# Side-chain replacements in a minibinder against heme oxygenase

The target is heme oxygenase from Gammaproteobacteria.

Target sequence: MAELRARLRQATAPLHEQVDAAFSDFSLEQPDDYRRFLRAHSRVLSAAEIALERAGFAALLDDWPMRVRRHALWADLAELECPSPAALSIPSLNDFASCWGVAYVLEGSRLGGRVLARRIRQANPTAPVRYLEHGDVARLWPAFLTRLEQDAASCAWEPMLAAAERTFALFAEAAALEHDCEYG

Starting binder sequence: SRVFILWFLFEIVMNSKNGEPFFKELLRLIEKMMNGELSDEEYERYLDEFREELGDDFEYFKSFLDRFRRR

Co-folded model of the target and the binder:
């Protein structure tokens, strides 16, 4: 049954709107805002992927190597000559329910990347878009949802939701930090 | 340009019964919208398809799609 994915979507919808609002002031066609966007994502995504790996979650997904994006993100920042910012702190993940909550947010964040990359490249044809174009989304997302329903449905709901909520909140915090940064 | 609105649009569609083919349909719709290649008649046909697929989720999906659409 596909009940868990619908439950997560419904429970996290208000946080989706909050994160979207936090990022809405970045005009990705403008190079400085694109740098801020990538920096904001790097503050959360790198720490979250490492936390999932430390928790043993990577061994649960045989396609984890195809899902890891932090190296693509760091390569884009390096090409833009943009210093990597300090990552936000993510508490150690003590159960697989929390891991599924984090992973849900990370994998969902991939869904619009190709559209954003196209928009950015139309404005700036040489812009690096390794992060945003990463992975075959049309295969990775359905495969993730299949594993979520198979393996996460028996996990405790409250830690899973709490971890997803924290991860959304971290993205919103990261966006706010980059709005406050001045670049010379 | 709102970063996470695209996530929400695609997430709603991918959670539906025929998610993978409708993911591709949504991608095509958004690309036409961005390129100015979408007539009102064509848009309404897309909406009819999504309404049928998404059922109770359609009005919520449409509210995000309306926010994404360029003026």
């Amino acid at each position: 049954m596909a009940e868990l994915r619908a439950r997560l979507r419904q429970a996290t919808a208000p946080l989706h709107e909050q994160v979207d609002a936090a990022f809405s002031d970045f005009s990705l066609e403008q190079p400085d805002d694109y740098r801020r966007f990538l920096r904001a994502h790097s503050r959360v995504l790198s720490a979250a992927e490492i936390a999932l790996e430390r928790a043993g979650f990577a061994a649960l997904l045989d396609d984890w190597p195809m899902r890891v994006r932090r190296h693509a993100l760091w390569a884009d920042l390096a090409e833009l000559e943009c210093p990597s910012p300090a990552a936000l702190s993510i508490p150690s993940l003590n159960d697989f329910a929390s891991c599924w909550g984090v992973a849900y947010v990370l994998e969902g964040s991939r869904l619009g990347g190709r559209v954003l990359a196209r928009r950015i490249r139309q404005a700036n044809p040489t812009a690096p878009v390794r992060y945003l174009e990463h992975g075959d989304v049309a295969r990775l997302w359905p495969a993730f949802l299949t594993r979520l329903e198979q393996d996460a449905a028996s996990c405790a709901w409250e830690p899973m939701l709490a971890a997803a909520e924290r991860t959304f909140a971290l993205f919103a915090e990261a966006a706010a930090l980059e709005h406050d940064c001045e670049y010379g | 340009s709102r970063v996470f609105i695209l996530w929400f649009l695609f997430e709603i569609v991918m959670n539906s019964k025929n998610g993978e083919p409708f993911f591709k349909e949504l991608l095509r719709l958004i690309e036409k919208m961005m390129n100015g290649e979408l007539s009102d008649e064509e848009y309404e046909r897309y909406l009819d398809e999504f309404r049928e697929e998404l059922g109770d989720d359609f009005e919520y999906f449409k509210s995000f799609l309306d926010r994404f659409r360029r003026r």

All structures and binding effects described here are computed, not measured.

## 1. E11M, L27V and R67I

In the starting binder, Glu11 on helix 1 lies against target Arg9 and hydrogen-bonds to target Tyr104. Binder Leu27 on helix 2 and Arg67 on helix 4 only graze target Val115 and Glu17, respectively. The variant with E11M, L27V and R67I looks like a better binder in the prediction and becomes the current lead.

Met11 gives up the hydrogen bond but keeps target Arg9 and reaches Trp141, while Val27 and Ile67 settle against their target neighbours. Closer nonpolar packing plausibly explains the gain, although no single replacement can be credited.

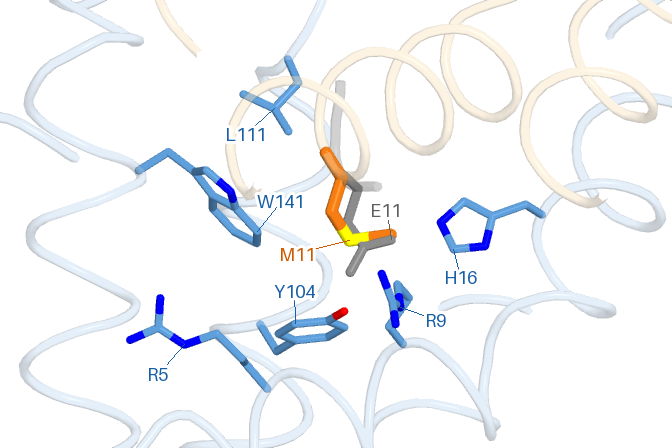
E11M near target Arg9, Tyr104 and Trp141, with the old side chain in gray, the new one in orange and target residues in blue. Throughout, dashed lines are the polar contacts of just the one model drawn; a bond that most other predictions lack is treated as absent in the text.

## 2. F8Y and N15D

On binder helix 1, Phe8 rests on target Arg9, Ala13 and His16, and Asn15 is only just in reach of target Arg5 and Leu145. As a result of F8Y and N15D, predicted affinity rises, and both replacements are carried forward.

Tyr8 keeps the same partners, while Asp15 forms a salt bridge with target Arg9. Binder Met11 also gains contact with target Tyr104 and Leu111. The charge pair is the most apparent explanation, but its effect is not separated from that of the tyrosine.

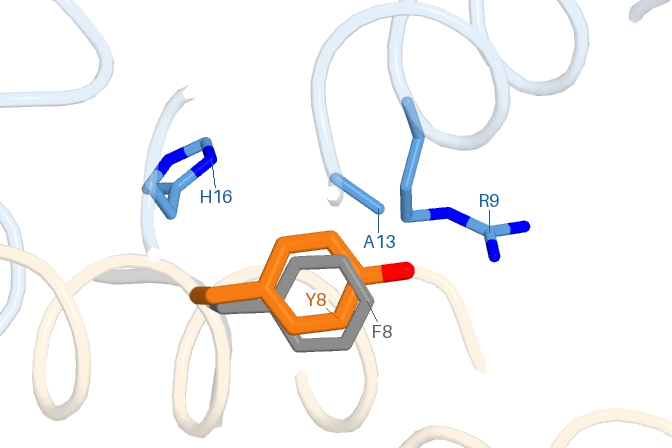
F8Y beside target Arg9, Ala13 and His16.

## 3. F64I

Binder Phe64, on helix 4, covers target Ala13, His16 and Glu17. Were the binder to take on F64I, the expected result would be a large loss of binding, so the current lead is retained.

Ile64 makes no lasting contact with the target, and binder Ile67 also loses target Glu17. The shorter, branched side chain probably cannot span the distance that the flat aromatic ring bridges.

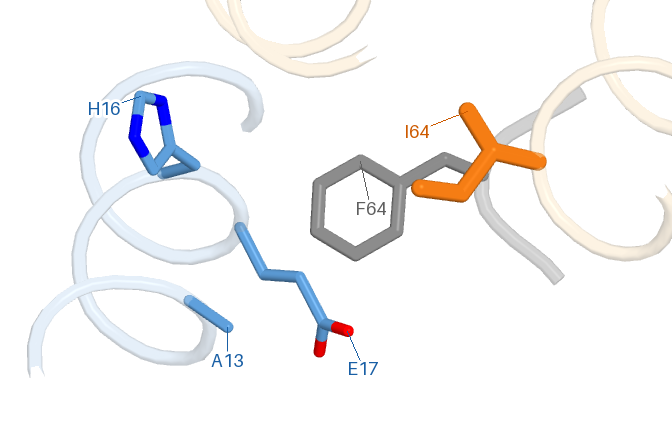
F64I with target Ala13, His16 and Glu17.

## 4. L6Q and E31Y

Binder Leu6, on helix 1, sits against target Gly112 and Leu116, and binder Glu31, on helix 2, forms a salt bridge with target Arg118. Relative to the current lead, L6Q with E31Y sharply reduces predicted binding, and neither is kept.

Gln6 merely brushes target Gly112, Val115 and Leu116. Tyr31 still lies against target Arg118, with a hydrogen bond in place of the salt bridge. A polar amide is poorly suited to the nonpolar patch facing binder position 6, which makes L6Q the likelier cause, though it is not tested alone.

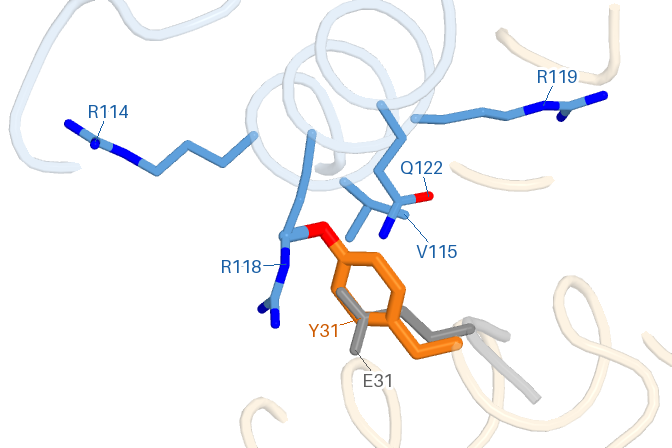
E31Y among target Val115, Arg118 and Arg119.

## 5. F4L and D57V

Binder Phe4, on helix 1, is surrounded by target His16, Val19, Asp20, Phe23, Phe168 and Phe171. Binder Asp57, on helix 4, pairs with target Arg9. The F4L/D57V variant is modelled as neither an appreciably better nor a worse binder, and the current lead stands.

The binder moves on the target, leaving Leu4 against target His16, Glu17 and Asp20 and Val57 without a stable partner. New contacts, including binder Trp7 with target Trp141, may offset the lost aromatic packing and salt bridge.

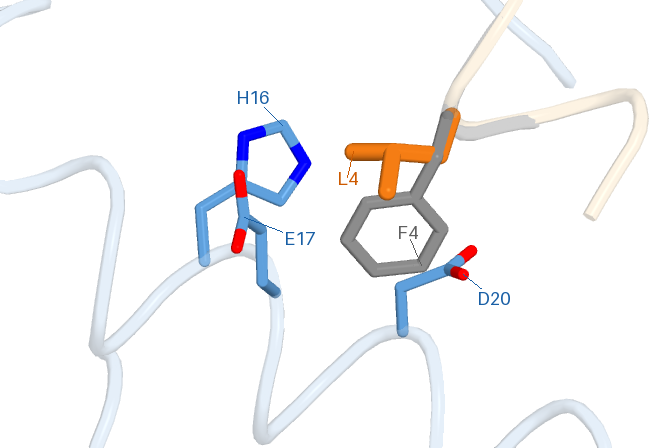
F4L near target His16, Glu17 and Asp20, with the old binder overlaid on the new pose.

## 6. M14K

Binder Met14, on helix 1, lies across target Trp141 and Pro142. With M14K, predicted affinity falls, and methionine is retained.

Lys14 still touches target Trp141 but no longer Pro142. Although lysine is similarly long and flexible, its charged tip probably suits this nonpolar surface less well.

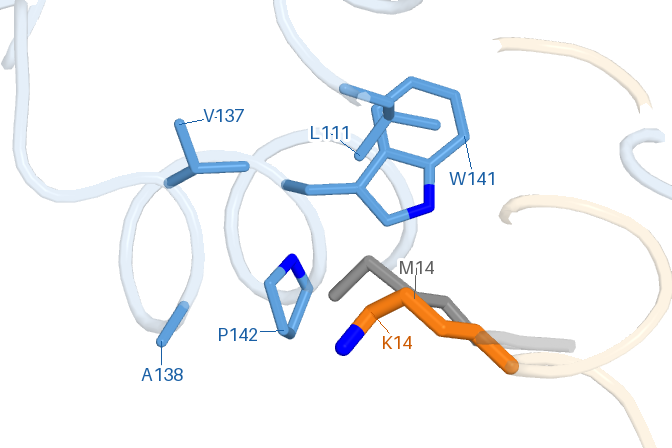
M14K beside target Trp141 and Pro142.

## 7. E31D and M34L

On binder helix 2, Glu31 pairs with target Arg118, while Met34 rests on target Arg119 and makes a backbone hydrogen bond with it. Adopting E31D and M34L would weaken binding, according to the prediction, and the candidate is set aside.

Asp31 pairs with target Arg114 instead, and Leu34 turns to target Val115 and Arg118. The binder is repositioned, and its Ser1 loses target Phe23, Phe26 and Leu28. The shorter side chains may favor a placement that costs contacts elsewhere, but their separate effects are unknown.

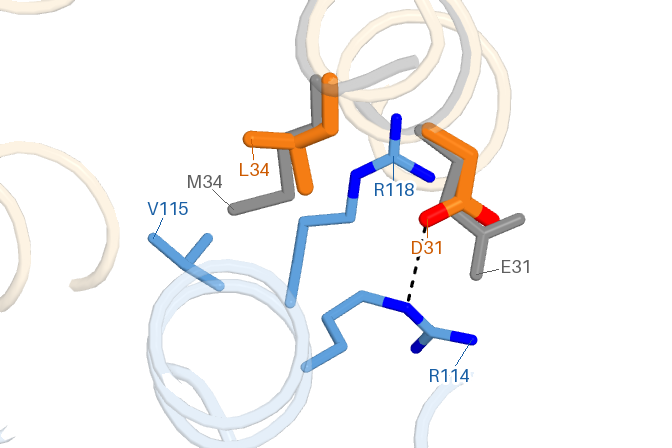
E31D and M34L with target Arg114, Val115 and Arg118, the old binder overlaid on the new pose.

## 8. R2V and V3Y

Binder Arg2, in the N-terminal loop, forms a salt bridge with target Asp20, and binder Val3, on helix 1, touches target Phe37 and Leu116. What R2V and V3Y together do to predicted binding is reduce it, so the current lead is unchanged.

Val2 loses the salt bridge and makes only glancing contacts. Tyr3 keeps the partners of valine, adds target His41 and Ser109, and hydrogen-bonds to the Ser109 backbone. The lost charge pair may outweigh these additions, although this candidate alone cannot establish that.

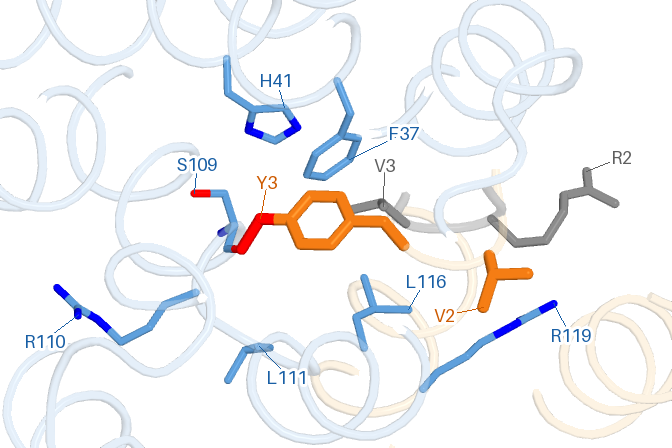
R2V and V3Y near target Phe37, His41, Ser109 and Leu116.

## 9. S1N and F10Y

Binder Ser1 hydrogen-bonds to the backbone of target Phe23 and Phe26 and touches Leu28. Binder Phe10, on helix 1, contacts target Leu111, Gly112 and Val115. The S1N/F10Y variant looks like a worse binder in the prediction and is not carried forward.

Asn1 only skims target Asp20, Ala21 and Ser24, and Tyr10 keeps just target Leu111. The binder sits differently, and its Arg2 no longer pairs with target Asp20. Loosening of the binder's N-terminus is a plausible cause, though either replacement could bring it about.

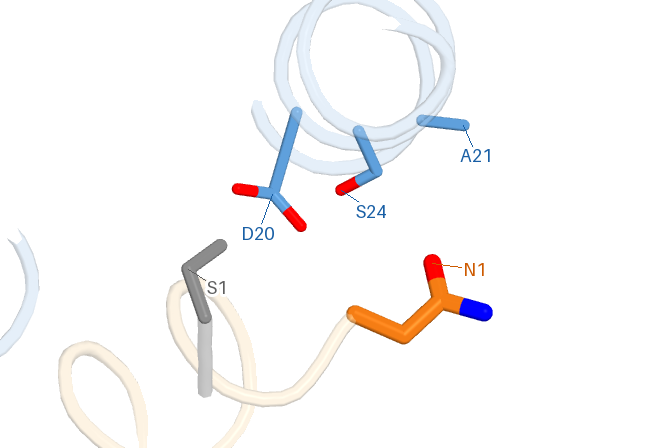
S1N near target Asp20, Ala21 and Ser24, with the old binder overlaid on the new pose.

## 10. E31P

Binder Glu31 lies against target Arg118 and forms a salt bridge with it. As a result of E31P, predicted affinity is essentially neither gained nor lost, and the current lead keeps glutamate.

Pro31 touches target Arg118 without the charge pair. Binder Met14 gains target Arg5 and Leu145, while binder Val27 loses target Val115. The salt bridge thus appears dispensable, and its loss is unlikely to explain candidate 4 by itself.

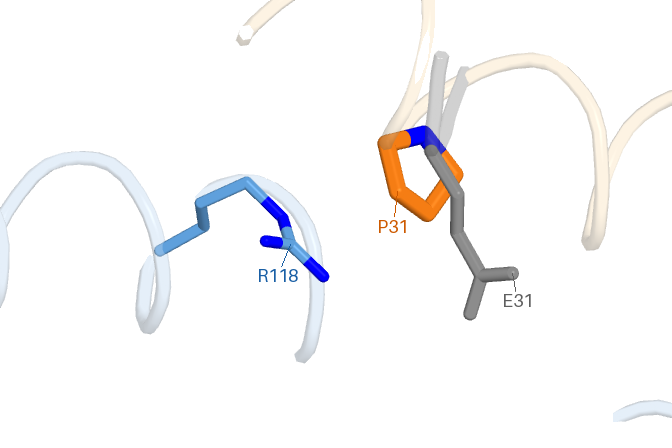
E31P beside target Arg118, with the old binder overlaid on the new pose.

## 11. F4Y, I5A and Y8T

On binder helix 1, Phe4 occupies the pocket lined by target Val19, Phe23, Phe168 and Phe171. Binder Ile5 contacts target Glu17 and Asp20, and binder Tyr8 covers target Arg9, Ala13 and His16. Were the binder to take on F4Y, I5A and Y8T, predicted binding would drop steeply, so the candidate is dropped.

Tyr4 hydrogen-bonds to target His41 but loses His16, Phe168 and Phe171. Ala5 hardly reaches target Asp20, and Thr8 offers only a hydrogen bond to target His16. Shrinking two side chains probably removes too much packing, though the three effects are not separated.

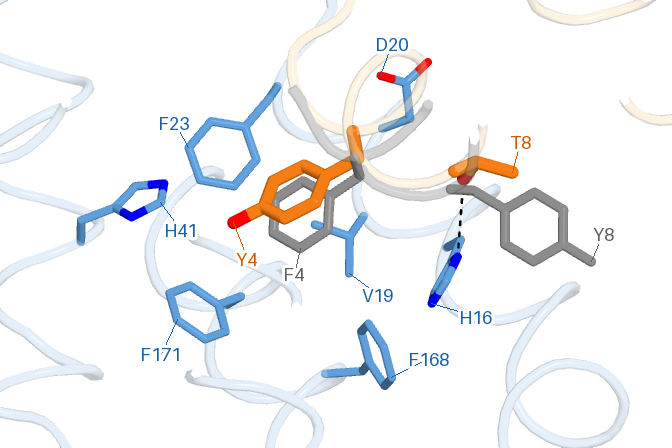
F4Y and Y8T with target His16, Val19, Asp20, Phe23 and His41.

## 12. V3Y

Binder Val3, which touches target Phe37 and Leu116, is now replaced with Arg2 left in place. V3Y improves predicted binding, and this candidate becomes the current lead.

Tyr3 extends to target His41, Ser109 and Leu132 and hydrogen-bonds to the Ser109 backbone. The ring apparently fills space that valine leaves empty, while the hydroxyl finds a polar partner. This result also points to R2V as the liability in candidate 8.

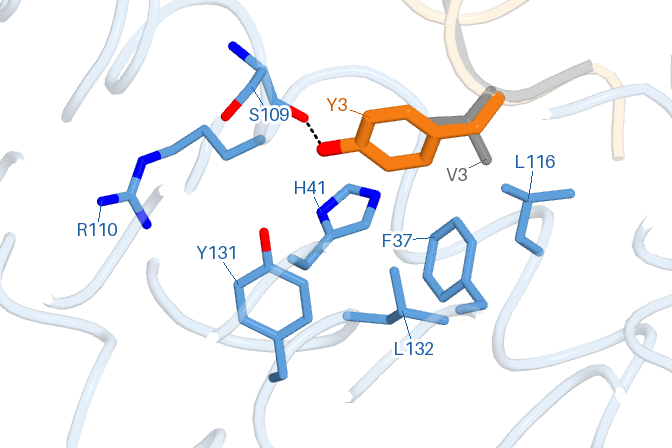
V3Y among target Phe37, His41, Ser109, Leu116 and Leu132.

## 13. R71P

Arg71, the binder's C-terminal residue, hydrogen-bonds to the backbone of target Ser24. The R71P variant is modelled as a worse binder than the current lead, and arginine stays.

Pro71 has no persistent contact with the target. Proline has neither the reach nor the hydrogen-bond donors of arginine, which likely accounts for the loss.

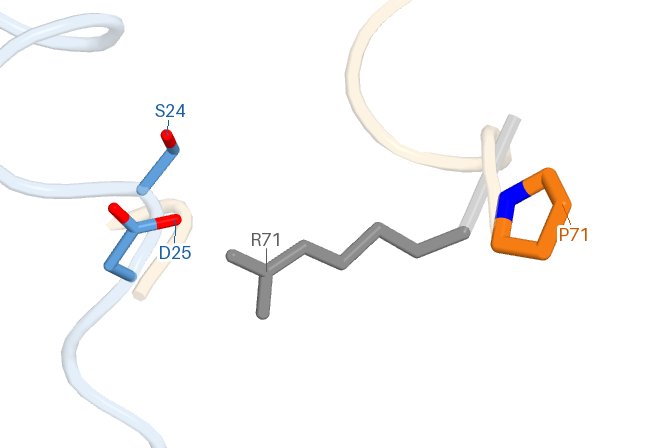
R71P near target Ser24 and Asp25.

## 14. M11I and M34N

Binder Met11 contacts target Arg9, Tyr104, Leu111 and Trp141, and binder Met34 rests on target Arg119. As a result of M11I and M34N, predicted affinity declines, and both methionines are retained.

Ile11 loses target Tyr104 but keeps the other partners, and Asn34 still touches and hydrogen-bonds to target Arg119. The longer, flexible methionines may fit these sites more closely, but the modest contact changes do not clearly explain the result.

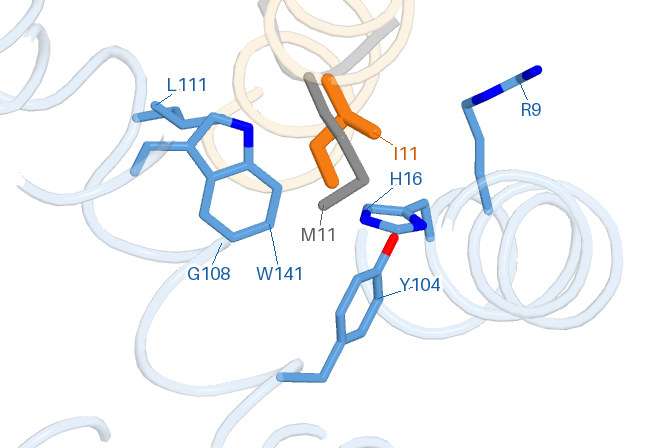
M11I with target Arg9, Tyr104, Leu111 and Trp141.

## 15. F4Y and F10L

In the current lead, binder Phe4 sits among target His16, Val19, Asp20, Phe23, Phe168 and Phe171, and binder Phe10 touches target Gly112 and Val115. Taking on F4Y and F10L is predicted to improve binding, and both replacements are kept.

Tyr4 keeps all of its target neighbours except Phe168 and adds a hydrogen bond to target His41. Leu10 moves onto target Leu111, while binder Leu6 picks up target Gly112 and Val115. Either the new hydrogen bond or the repacking could supply the gain. Tyr4 is tolerated here, suggesting that I5A or Y8T drives the loss in candidate 11, although the backgrounds differ.

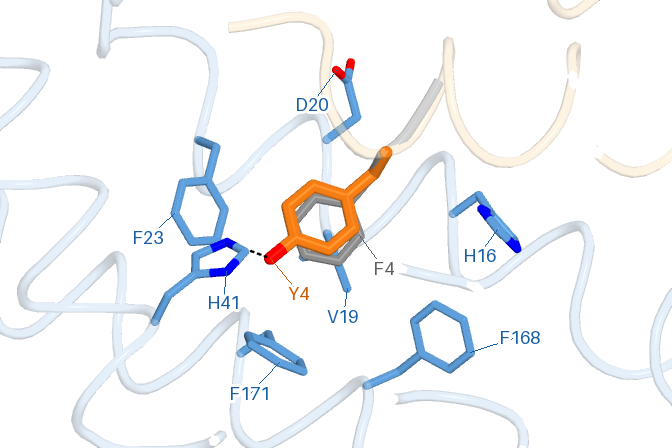
F4Y with target His16, Val19, Asp20, Phe23, His41 and Phe171.

## The final design

Candidate 15 is the best overall. It carries V3Y, F4Y, F8Y, F10L, E11M, N15D, L27V and R67I, has a confidently modelled interface, and is predicted to bind far better than the starting design.

Final binder sequence: SRYYILWYLLMIVMDSKNGEPFFKELVRLIEKMMNGELSDEEYERYLDEFREELGDDFEYFKSFLDIFRRR

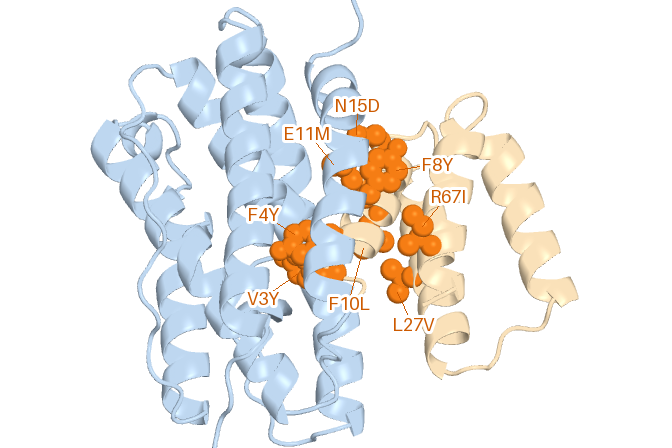
The final complex, with the target in pale blue, the binder in pale orange and side chains that differ from the start as orange spheres.

## What the predictions favor

Binder helix 1 carries most of the interface. The predictions favor tyrosine at binder position 3, where it reaches the backbone of target Ser109, and accommodate tyrosine at position 4, facing target His41. Binder Trp7, never varied, lies against target His16, Val105, Gly108, Ser109 and Phe168. The best designs keep an aromatic ring at binder position 8 and nonpolar side chains at positions 6, 10, 11 and 14, which face target Leu116, Leu111 and Trp141. On binder helix 4, Phe64 is strongly preferred to isoleucine.

Around this core, the predictions favor binder Arg2 opposite target Asp20, an acidic residue at binder position 15 opposite target Arg9, and arginine over proline at binder position 71. Not every salt bridge matters equally, since the one from binder Glu31 can be lost with little predicted effect.

The changes to avoid are a charge at binder position 14, loss of the ring at position 64 and loss of Arg2. On the weaker evidence of combined replacements, the predictions also disfavor a polar residue at binder position 6, small side chains at positions 5 and 8, and replacement of Ser1 or Met34.